# Binding a glucose transporter subunit with a minibinder

How does a small protein grip a surface that mixes glycine-rich loops, hydrophobic side chains and positive charges? Exposed backbone and charged groups need new partners when they lose water, while nonpolar groups need a close fit. This is the problem posed by a site on the PTS glucose transporter subunit IIABC from Fannyhessea vaginae.

Target sequence: MKPKIVVACGTGVASSQIVAAKLMQFCSKHSFDVEIQCVSIKDLPCALKDAVAYVSLVKSSQYHDVPVINGIPFLTGKGARVELAHLTQILKDLNN

Starting minibinder, 82 residues: SLPLSMQKLALQIIIEAVEDGPWSVDEAVYIAVAASFLILNNPEEVEGGYGNIDEDPDFRRFKREYRDLFRRMFEDYVRRNQ

Predicted structure:
Amino acid sequence: MKPKIVVACGTGVASSQIVAAKLMQFCSKHSFDVEIQCVSIKDLPCALKDAVAYVSLVKSSQYHDVPVINGIPFLTGKGARVELAHLTQILKDLNN
Amino acid sequence: SLPLSMQKLALQIIIEAVEDGPWSVDEAVYIAVAASFLILNNPEEVEGGYGNIDEDPDFRRFKREYRDLFRRMFEDYVRRNQ
């Protein structure tokens, strides 16, 4: 069963699709076999039930049961390395 | 002469940043300018091959050229949708 990463923004189309494409390229390059699902915030509680990570394109103060990664750096290129290191650790921890 | 498809994408990024988050219009415009620059110049790079994009002279030139355009596009959008 592939681990699932959820990407969300409020309107759910342009920014989340760009981020998802970049994350898929990263995961493919580093041999992480993952599923990436783009959803709107309204669908987030359902999508997160079987997710290993949530990549957020909105400022969120709500409690989530999964690790939260800031997705804005994947749009701007600023700070992307730190967020990718966090995602990598999450994915590696799944095998332990 | 930024392609129309890039202008449409940039506007959508600005709209999403303003409506979805607490970002100011200035911050939303910055996000769209940065995203557009990276799509046009580094479409395959995800790990931030620029290091700090704000220190890249090509990005600084791109931002000077397009920041006001992107802001006006959003202001026109707001005006038309009031």
């Amino acid at each position: 069963m592939k681990p699932k990463i959820v990407v969300a923004c409020g309107t759910g189309v342009a920014s989340s699709q760009i981020v998802a494409a970049k994350l898929m390229q990263f995961c493919s390059k580093h041999s992480f076999d993952v599923e990436i699902q783009c959803v709107s915030i309204k669908d987030l509680p359902c999508a997160l039930k079987d997710a290993v990570a949530y990549v957020s394109l909105v400022k969120s103060s709500q409690y989530h049961d999964v690790p939260v990664i800031n997705g804005i750096p994947f749009l701007t290129g600023k700070g992307a390395r730190v967020e990718l290191a966090h995602l990598t650790q999450i994915l590696k921890d799944l095998n332990n | 002469s930024l392609p129309l498809s890039m202008q449409k994408l940039a506007l959508q990024i600005i709209i999403e940043a303003v409506e979805d988050g607490p970002w100011s219009v200035d911050e939303a415009v910055y996000i769209a300018v940065a995203a557009s620059f990276l799509i046009l110049n580094n479409p395959e790079e995800v790990e931030g091959g620029y290091g700090n994009i704000d220190e890249d002279p090509d990005f600084r030139r791109f931002k000077r050229e397009y920041r006001d355009l992107f802001r006006r596009m959003f202001e026109d959008y707001v005006r038309r949708n009031q």

All structures and outcomes here are computed, with nothing measured in a laboratory. Each design is made from the baseline, the best design so far, and compared with it. Mutations and residues belong to the binder unless marked as the target's.

## The hydrophobic patch and the glycine-rich loop

Does A34G leave binding better or worse than the baseline?

Prediction: Worse. Ala34, in the second helix, rests against target Thr76. With glycine there, the binder has no reliable placement. Glycine removes the contacting methyl group and tends to loosen helices, and either effect could explain the loss.

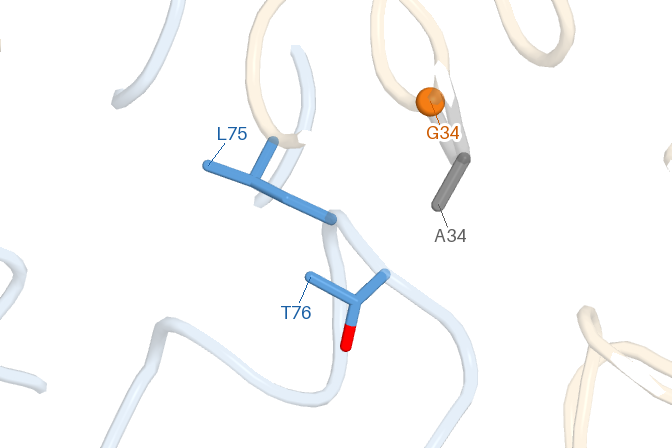
A34G beside target Leu75 and Thr76, with the old side chain in gray, the new in orange and target residues in blue. Dashes in these pictures mark polar contacts in a single prediction; the text goes by what most predictions agree on, which may be fewer bonds.

What does E16K/A35G do to binding?

Prediction: It weakens binding. Glu16, in the first helix, hydrogen-bonds to the backbone of target Ala14 and Ser15 and to that serine's side chain. Ala35 lies against target Leu75. The mutations reverse a charge and remove a methyl group, and the resulting complex is uncertain. Their separate shares cannot be read from this design.

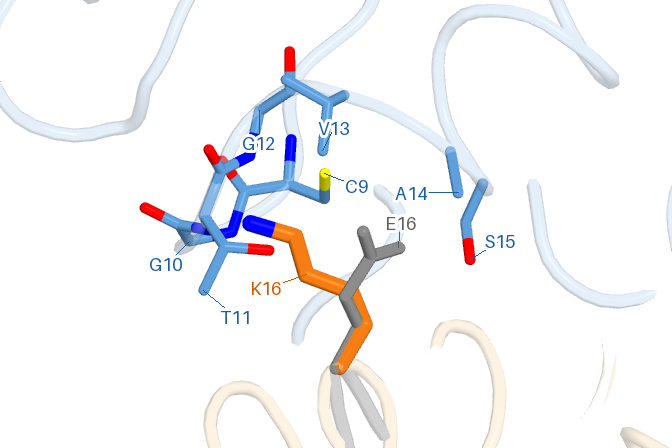
E16K, laid onto the baseline pose, beside target residues Cys9 through Ser15.

In what direction, if any, does D20L move binding?

Prediction: Downward. Asp20 hydrogen-bonds to the backbone of target Gly10 and Thr11 and touches target Val58. Leucine yields no dependable pose. Its bulky, nonpolar side chain may fit poorly against this exposed backbone.

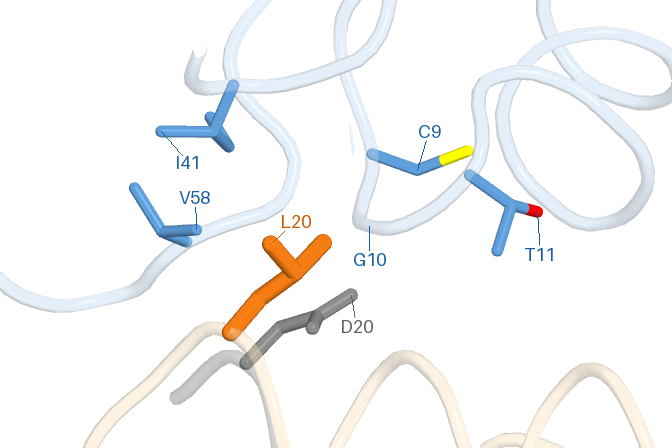
D20L near target Gly10, Thr11, Ile41 and Val58.

Should we expect A34F to leave binding intact, or change it?

Prediction: Change it, for the worse. A large ring replaces the methyl group that meets target Thr76, and the binder's position becomes unclear. Since glycine also loses here, the space seems suited to a small side chain. The starting design remains the baseline.

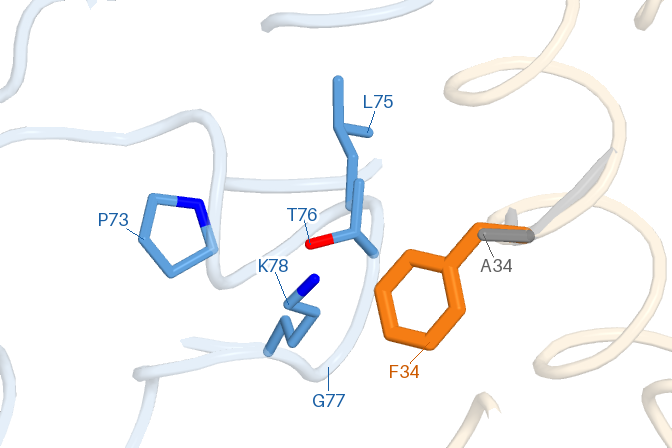
A34F, superimposed on the baseline pose, near target Pro73, Leu75 and Thr76.

## The binder loop beside target Lys78

Would G48A/I53W disrupt binding?

Prediction: No, binding looks undisturbed. Gly48 only grazes the target, and Ala48 makes no consistent contact. Ile53 leans on target Lys78, whereas Trp53 hydrogen-bonds to the backbone of target Thr76. Tyr50 also settles against target Phe74, Gly77 and Ala80. The rearrangement brings no net advantage, and neither mutation is kept.

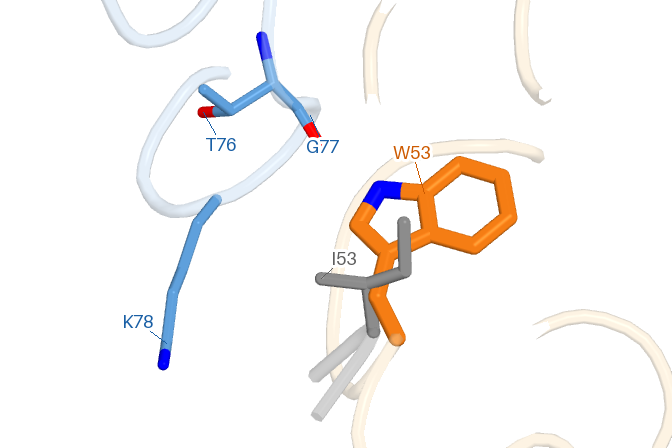
I53W beside target Thr76, Gly77 and Lys78.

Does I53T help or hurt?

Prediction: It helps greatly. Position 53 trades its packing against target Lys78 for a hydrogen bond to the backbone of target Thr76, and Trp23 gains contact with target Lys59. Tryptophan at 53 bonds to that backbone too, so the bond alone is an incomplete explanation. Small, polar threonine may fit the loop more easily, though the tryptophan design also carries G48A. I53T joins the baseline.

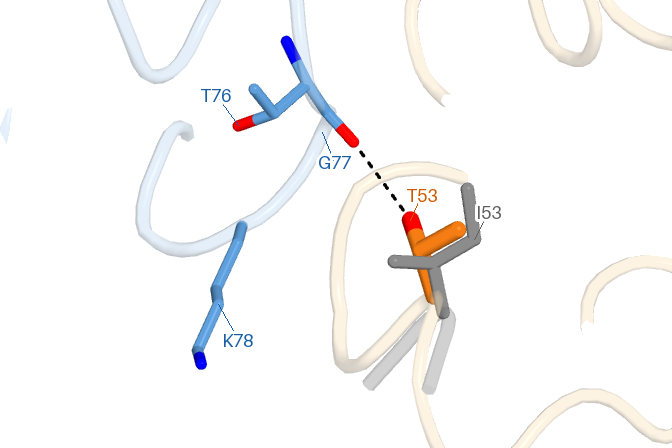
I53T beside target Thr76, Gly77 and Lys78.

## Along the binder's helices

Is binding better or worse with E16K alone?

Prediction: Far worse. In this baseline, Glu16 nestles against target Gly12 and Ala14 and hydrogen-bonds to the backbone of target Val13, Ala14 and Ser15, plus the serine hydroxyl. Lysine leaves no credible pose. A target helix begins here, and the free NH groups at the start of a helix generally welcome a negative charge. Lysine's positive tip cannot accept their hydrogen bonds, which probably explains the loss.

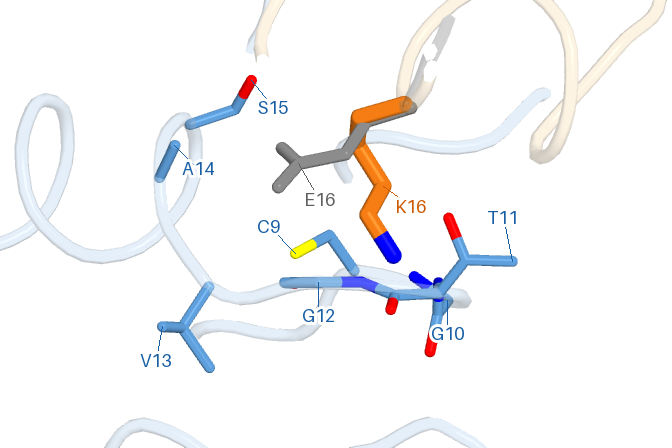
E16K, laid onto the baseline pose, near target Gly12, Val13, Ala14 and Ser15.

What does I31T do to binding?

Prediction: It weakens binding severely. Ile31 covers a patch formed by target Ile72, Leu75 and Thr76, and with threonine the binder cannot be placed reliably. A shorter side chain bearing a hydroxyl likely covers this largely nonpolar surface poorly. The same substitution is favored at position 53, so its value depends on the surroundings.

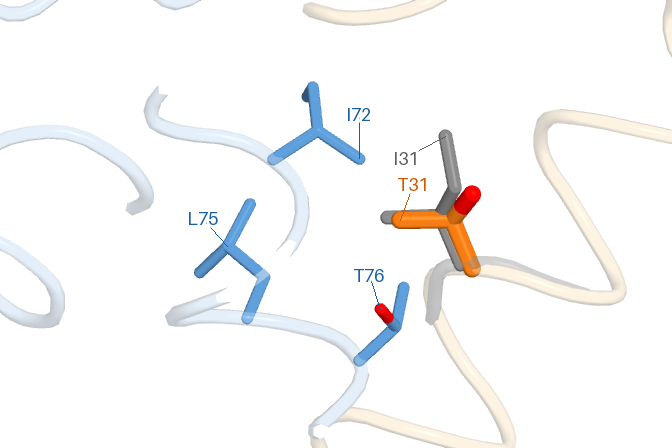
I31T, overlaid on the baseline pose, with target Ile72, Leu75 and Thr76.

Which way, if any, does D20L/Y50L move binding?

Prediction: Sharply downward. Asp20 hydrogen-bonds to target Gly10 and Thr11, while Tyr50 merely brushes target Gly77, Gly79 and Ala80. No trustworthy arrangement emerges with the two leucines. D20L is a plausible cause, given its effect on the starting design, but the part played by Y50L is unresolved.

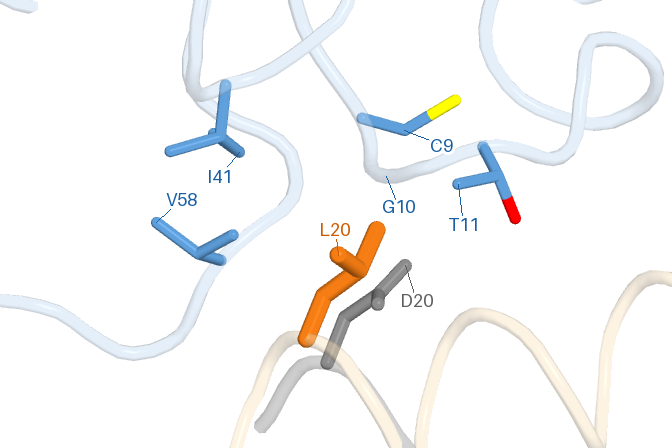
D20L among target Cys9, Gly10, Thr11, Ile41 and Val58.

Should D20H leave binding intact, or change it?

Prediction: Change it, much for the worse. Histidine replaces the aspartate lying against target Gly10 and Thr11, and the pose becomes uncertain. Histidine can form hydrogen bonds, so polarity alone seems insufficient. Like leucine, it may be too bulky for this spot.

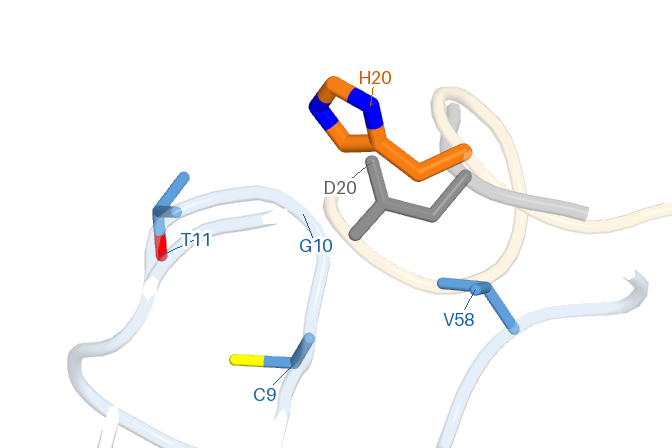
D20H near target Cys9, Gly10, Thr11 and Val58.

Would A34V/T53I disrupt binding?

Prediction: Yes, severely. Both original residues meet target Thr76, Ala34 by packing and Thr53 by a hydrogen bond to its backbone. The new complex is too uncertain to assign contacts. T53I undoes a large gain, and branched valine may add crowding at position 34, although this design does not isolate that effect.

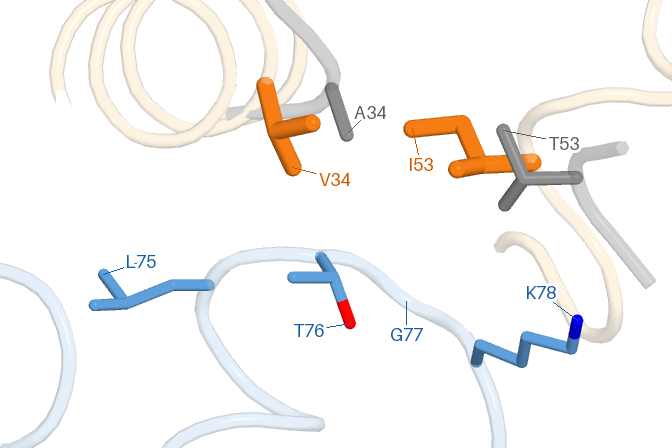
A34V/T53I beside target Leu75, Thr76, Gly77 and Lys78.

Does D20P help or hurt?

Prediction: Neither. Proline keeps contact with target Gly10 but gives up the hydrogen bonds of Asp20. Meanwhile Glu16 leaves target Gly12, touches target Cys9 and Thr11, and hydrogen-bonds to the latter. The aspartate's bonds therefore appear replaceable. Compact proline may fit where leucine and histidine do not, with Glu16 perhaps compensating. The baseline keeps Asp20.

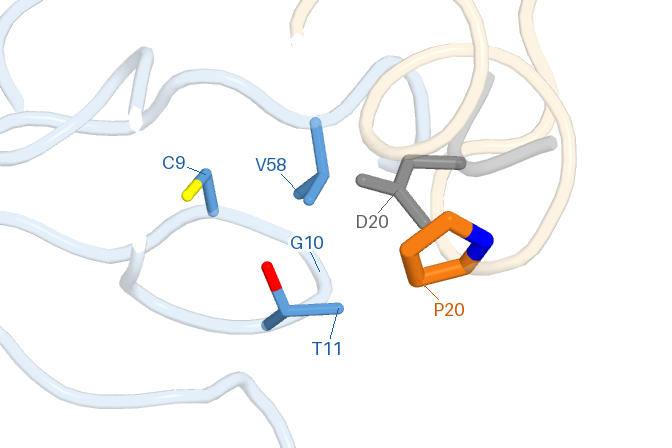
D20P near target Cys9, Gly10, Thr11 and Val58.

Does E16R leave binding better or worse than the baseline?

Prediction: Far worse. The carboxylate that bonds to target Val13, Ala14 and Ser15 is gone, and no convincing pose remains. Arginine's side chain donates hydrogen bonds readily, but this site appears to need an acceptor, consistent with the lysine result.

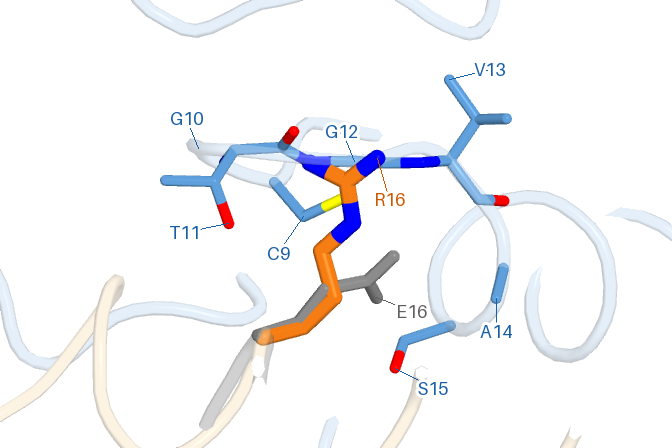
E16R, superimposed on the baseline pose, beside target residues Cys9 through Ser15.

What does L9A/D20P do to binding?

Prediction: It weakens binding greatly. Leu9 presses against target Ile18, whereas Ala9 only skims target Ala14. Pro20 loses the aspartate's hydrogen bonds and touches target Gly10 and Ile41. Gln12 gains contacts with target Thr11 and Val13, and Glu16 exchanges target Gly12 for Cys9. Because D20P alone is neutral, the loss points to L9A, at least alongside proline, probably through lost hydrophobic packing. The baseline still carries only I53T.

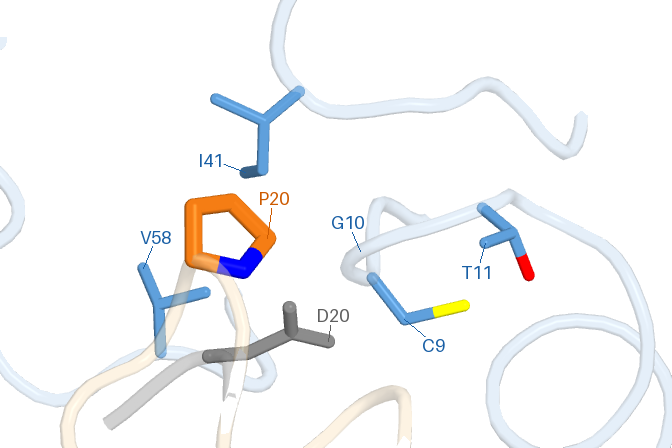
D20P among target Cys9, Gly10, Thr11, Ile41 and Val58.

## The loops around target Lys59 and Gly77

In what direction, if any, does P22G/G51D move binding?

Prediction: Strongly upward. Position 22 has only a glancing contact with target Lys59, before and after. Gly51 hardly reaches target Gly77, but Asp51 hydrogen-bonds to the backbone of target Gly79, Ala80 and Arg81 and forms a salt bridge with that arginine. New hydrogen bonds also link Trp23 to the backbone of target Leu57, and Asn52 and Thr53 to that of target Gly77.

Some contacts lapse: Ile13 with target Ile18, Glu47 with target Phe26, and the hydrogen bond from Asp20 to target Gly10. The new carboxylate offers an attractive explanation for the gain, but Gly22 may also let its loop settle differently, so the credit belongs to the pair. Both mutations join the baseline.

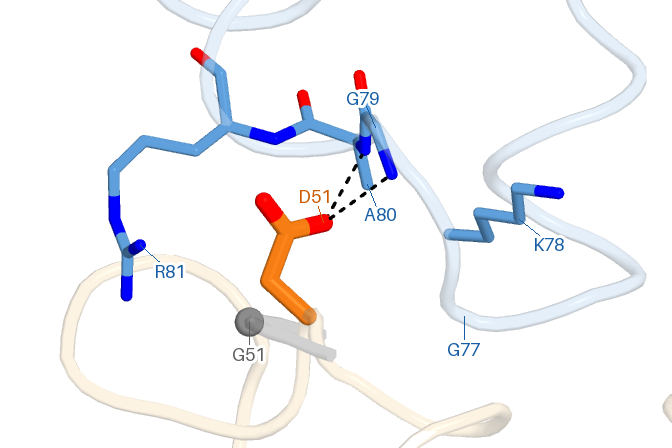
G51D beside target residues Gly77 through Arg81.

Should we expect G21V to preserve binding, or change it?

Prediction: Change it, much for the worse. Gly21 shares a backbone-to-backbone hydrogen bond with target Lys59, while Val21 instead sits against target Val58. Trp23 loses its contacts with target Leu57 and Val58. Target Gly77 loses its bond to binder Asn52, though it gains contacts with binder Tyr50 and Asp51. Glycine probably allows a close backbone approach that valine obstructs, and it stays in the baseline.

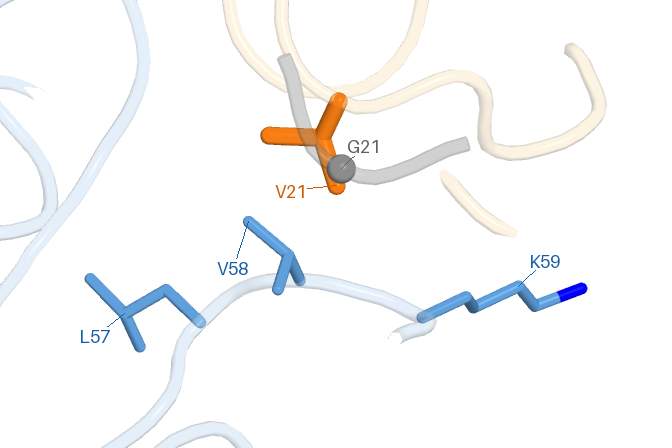
G21V beside target Leu57, Val58 and Lys59.

Would N52S disrupt binding?

Prediction: No, binding holds about steady. Asparagine and serine both make a backbone-to-backbone hydrogen bond with target Gly77. That contact uses neither side chain, which likely explains the tolerance. The baseline retains Asn52.

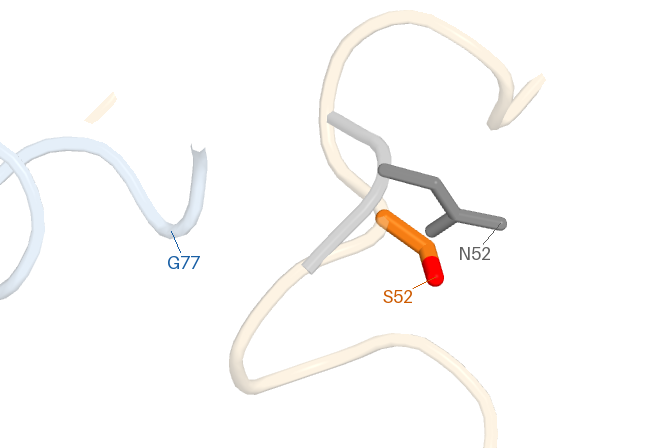
N52S beside target Gly77.

## The assembled interface

The best design overall carries P22G/G51D/I53T and is predicted to bind far better than the start, with a confidently modelled interface.

Final sequence: SLPLSMQKLALQIIIEAVEDGGWSVDEAVYIAVAASFLILNNPEEVEGGYDNTDEDPDFRRFKREYRDLFRRMFEDYVRRNQ

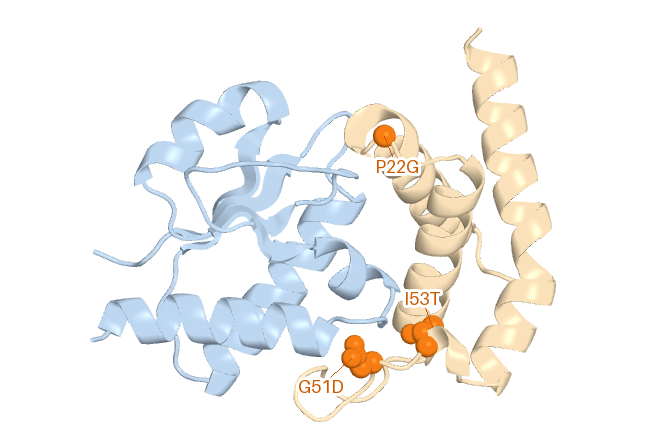
The whole final complex, with the target pale blue, the binder pale orange and the side chains changed by P22G/G51D/I53T as orange spheres.

## What this target wants from a binder

The predictions favor carboxylates where target loops run into helices. Glu16 meets the backbone of target Val13 through Ser15, and Asp51, favored together with Gly22, meets target Gly79 through Arg81. They also favor small, polar threonine at 53, bonding to the backbone of target Thr76 and Gly77.

For nonpolar packing, they favor Ile31 over target Ile72, Leu75 and Thr76, with a small alanine at 34. Trp23, Tyr30, Ala35 and Leu38 extend the modelled packing, while Glu27, Glu47 and Asp54 pair with target Lys59, Lys29 and Lys78, respectively, though none is tested alone. Leu9 looks worth keeping, even though it is not among the final design's main contacts. Position 20 accepts compact aspartate or proline, position 21 prefers glycine to valine, and position 52 takes asparagine or serine.

The predictions argue against a positive charge at 16, leucine or histidine at 20, threonine at 31, glycine or a large ring at 34, and a return to isoleucine at 53.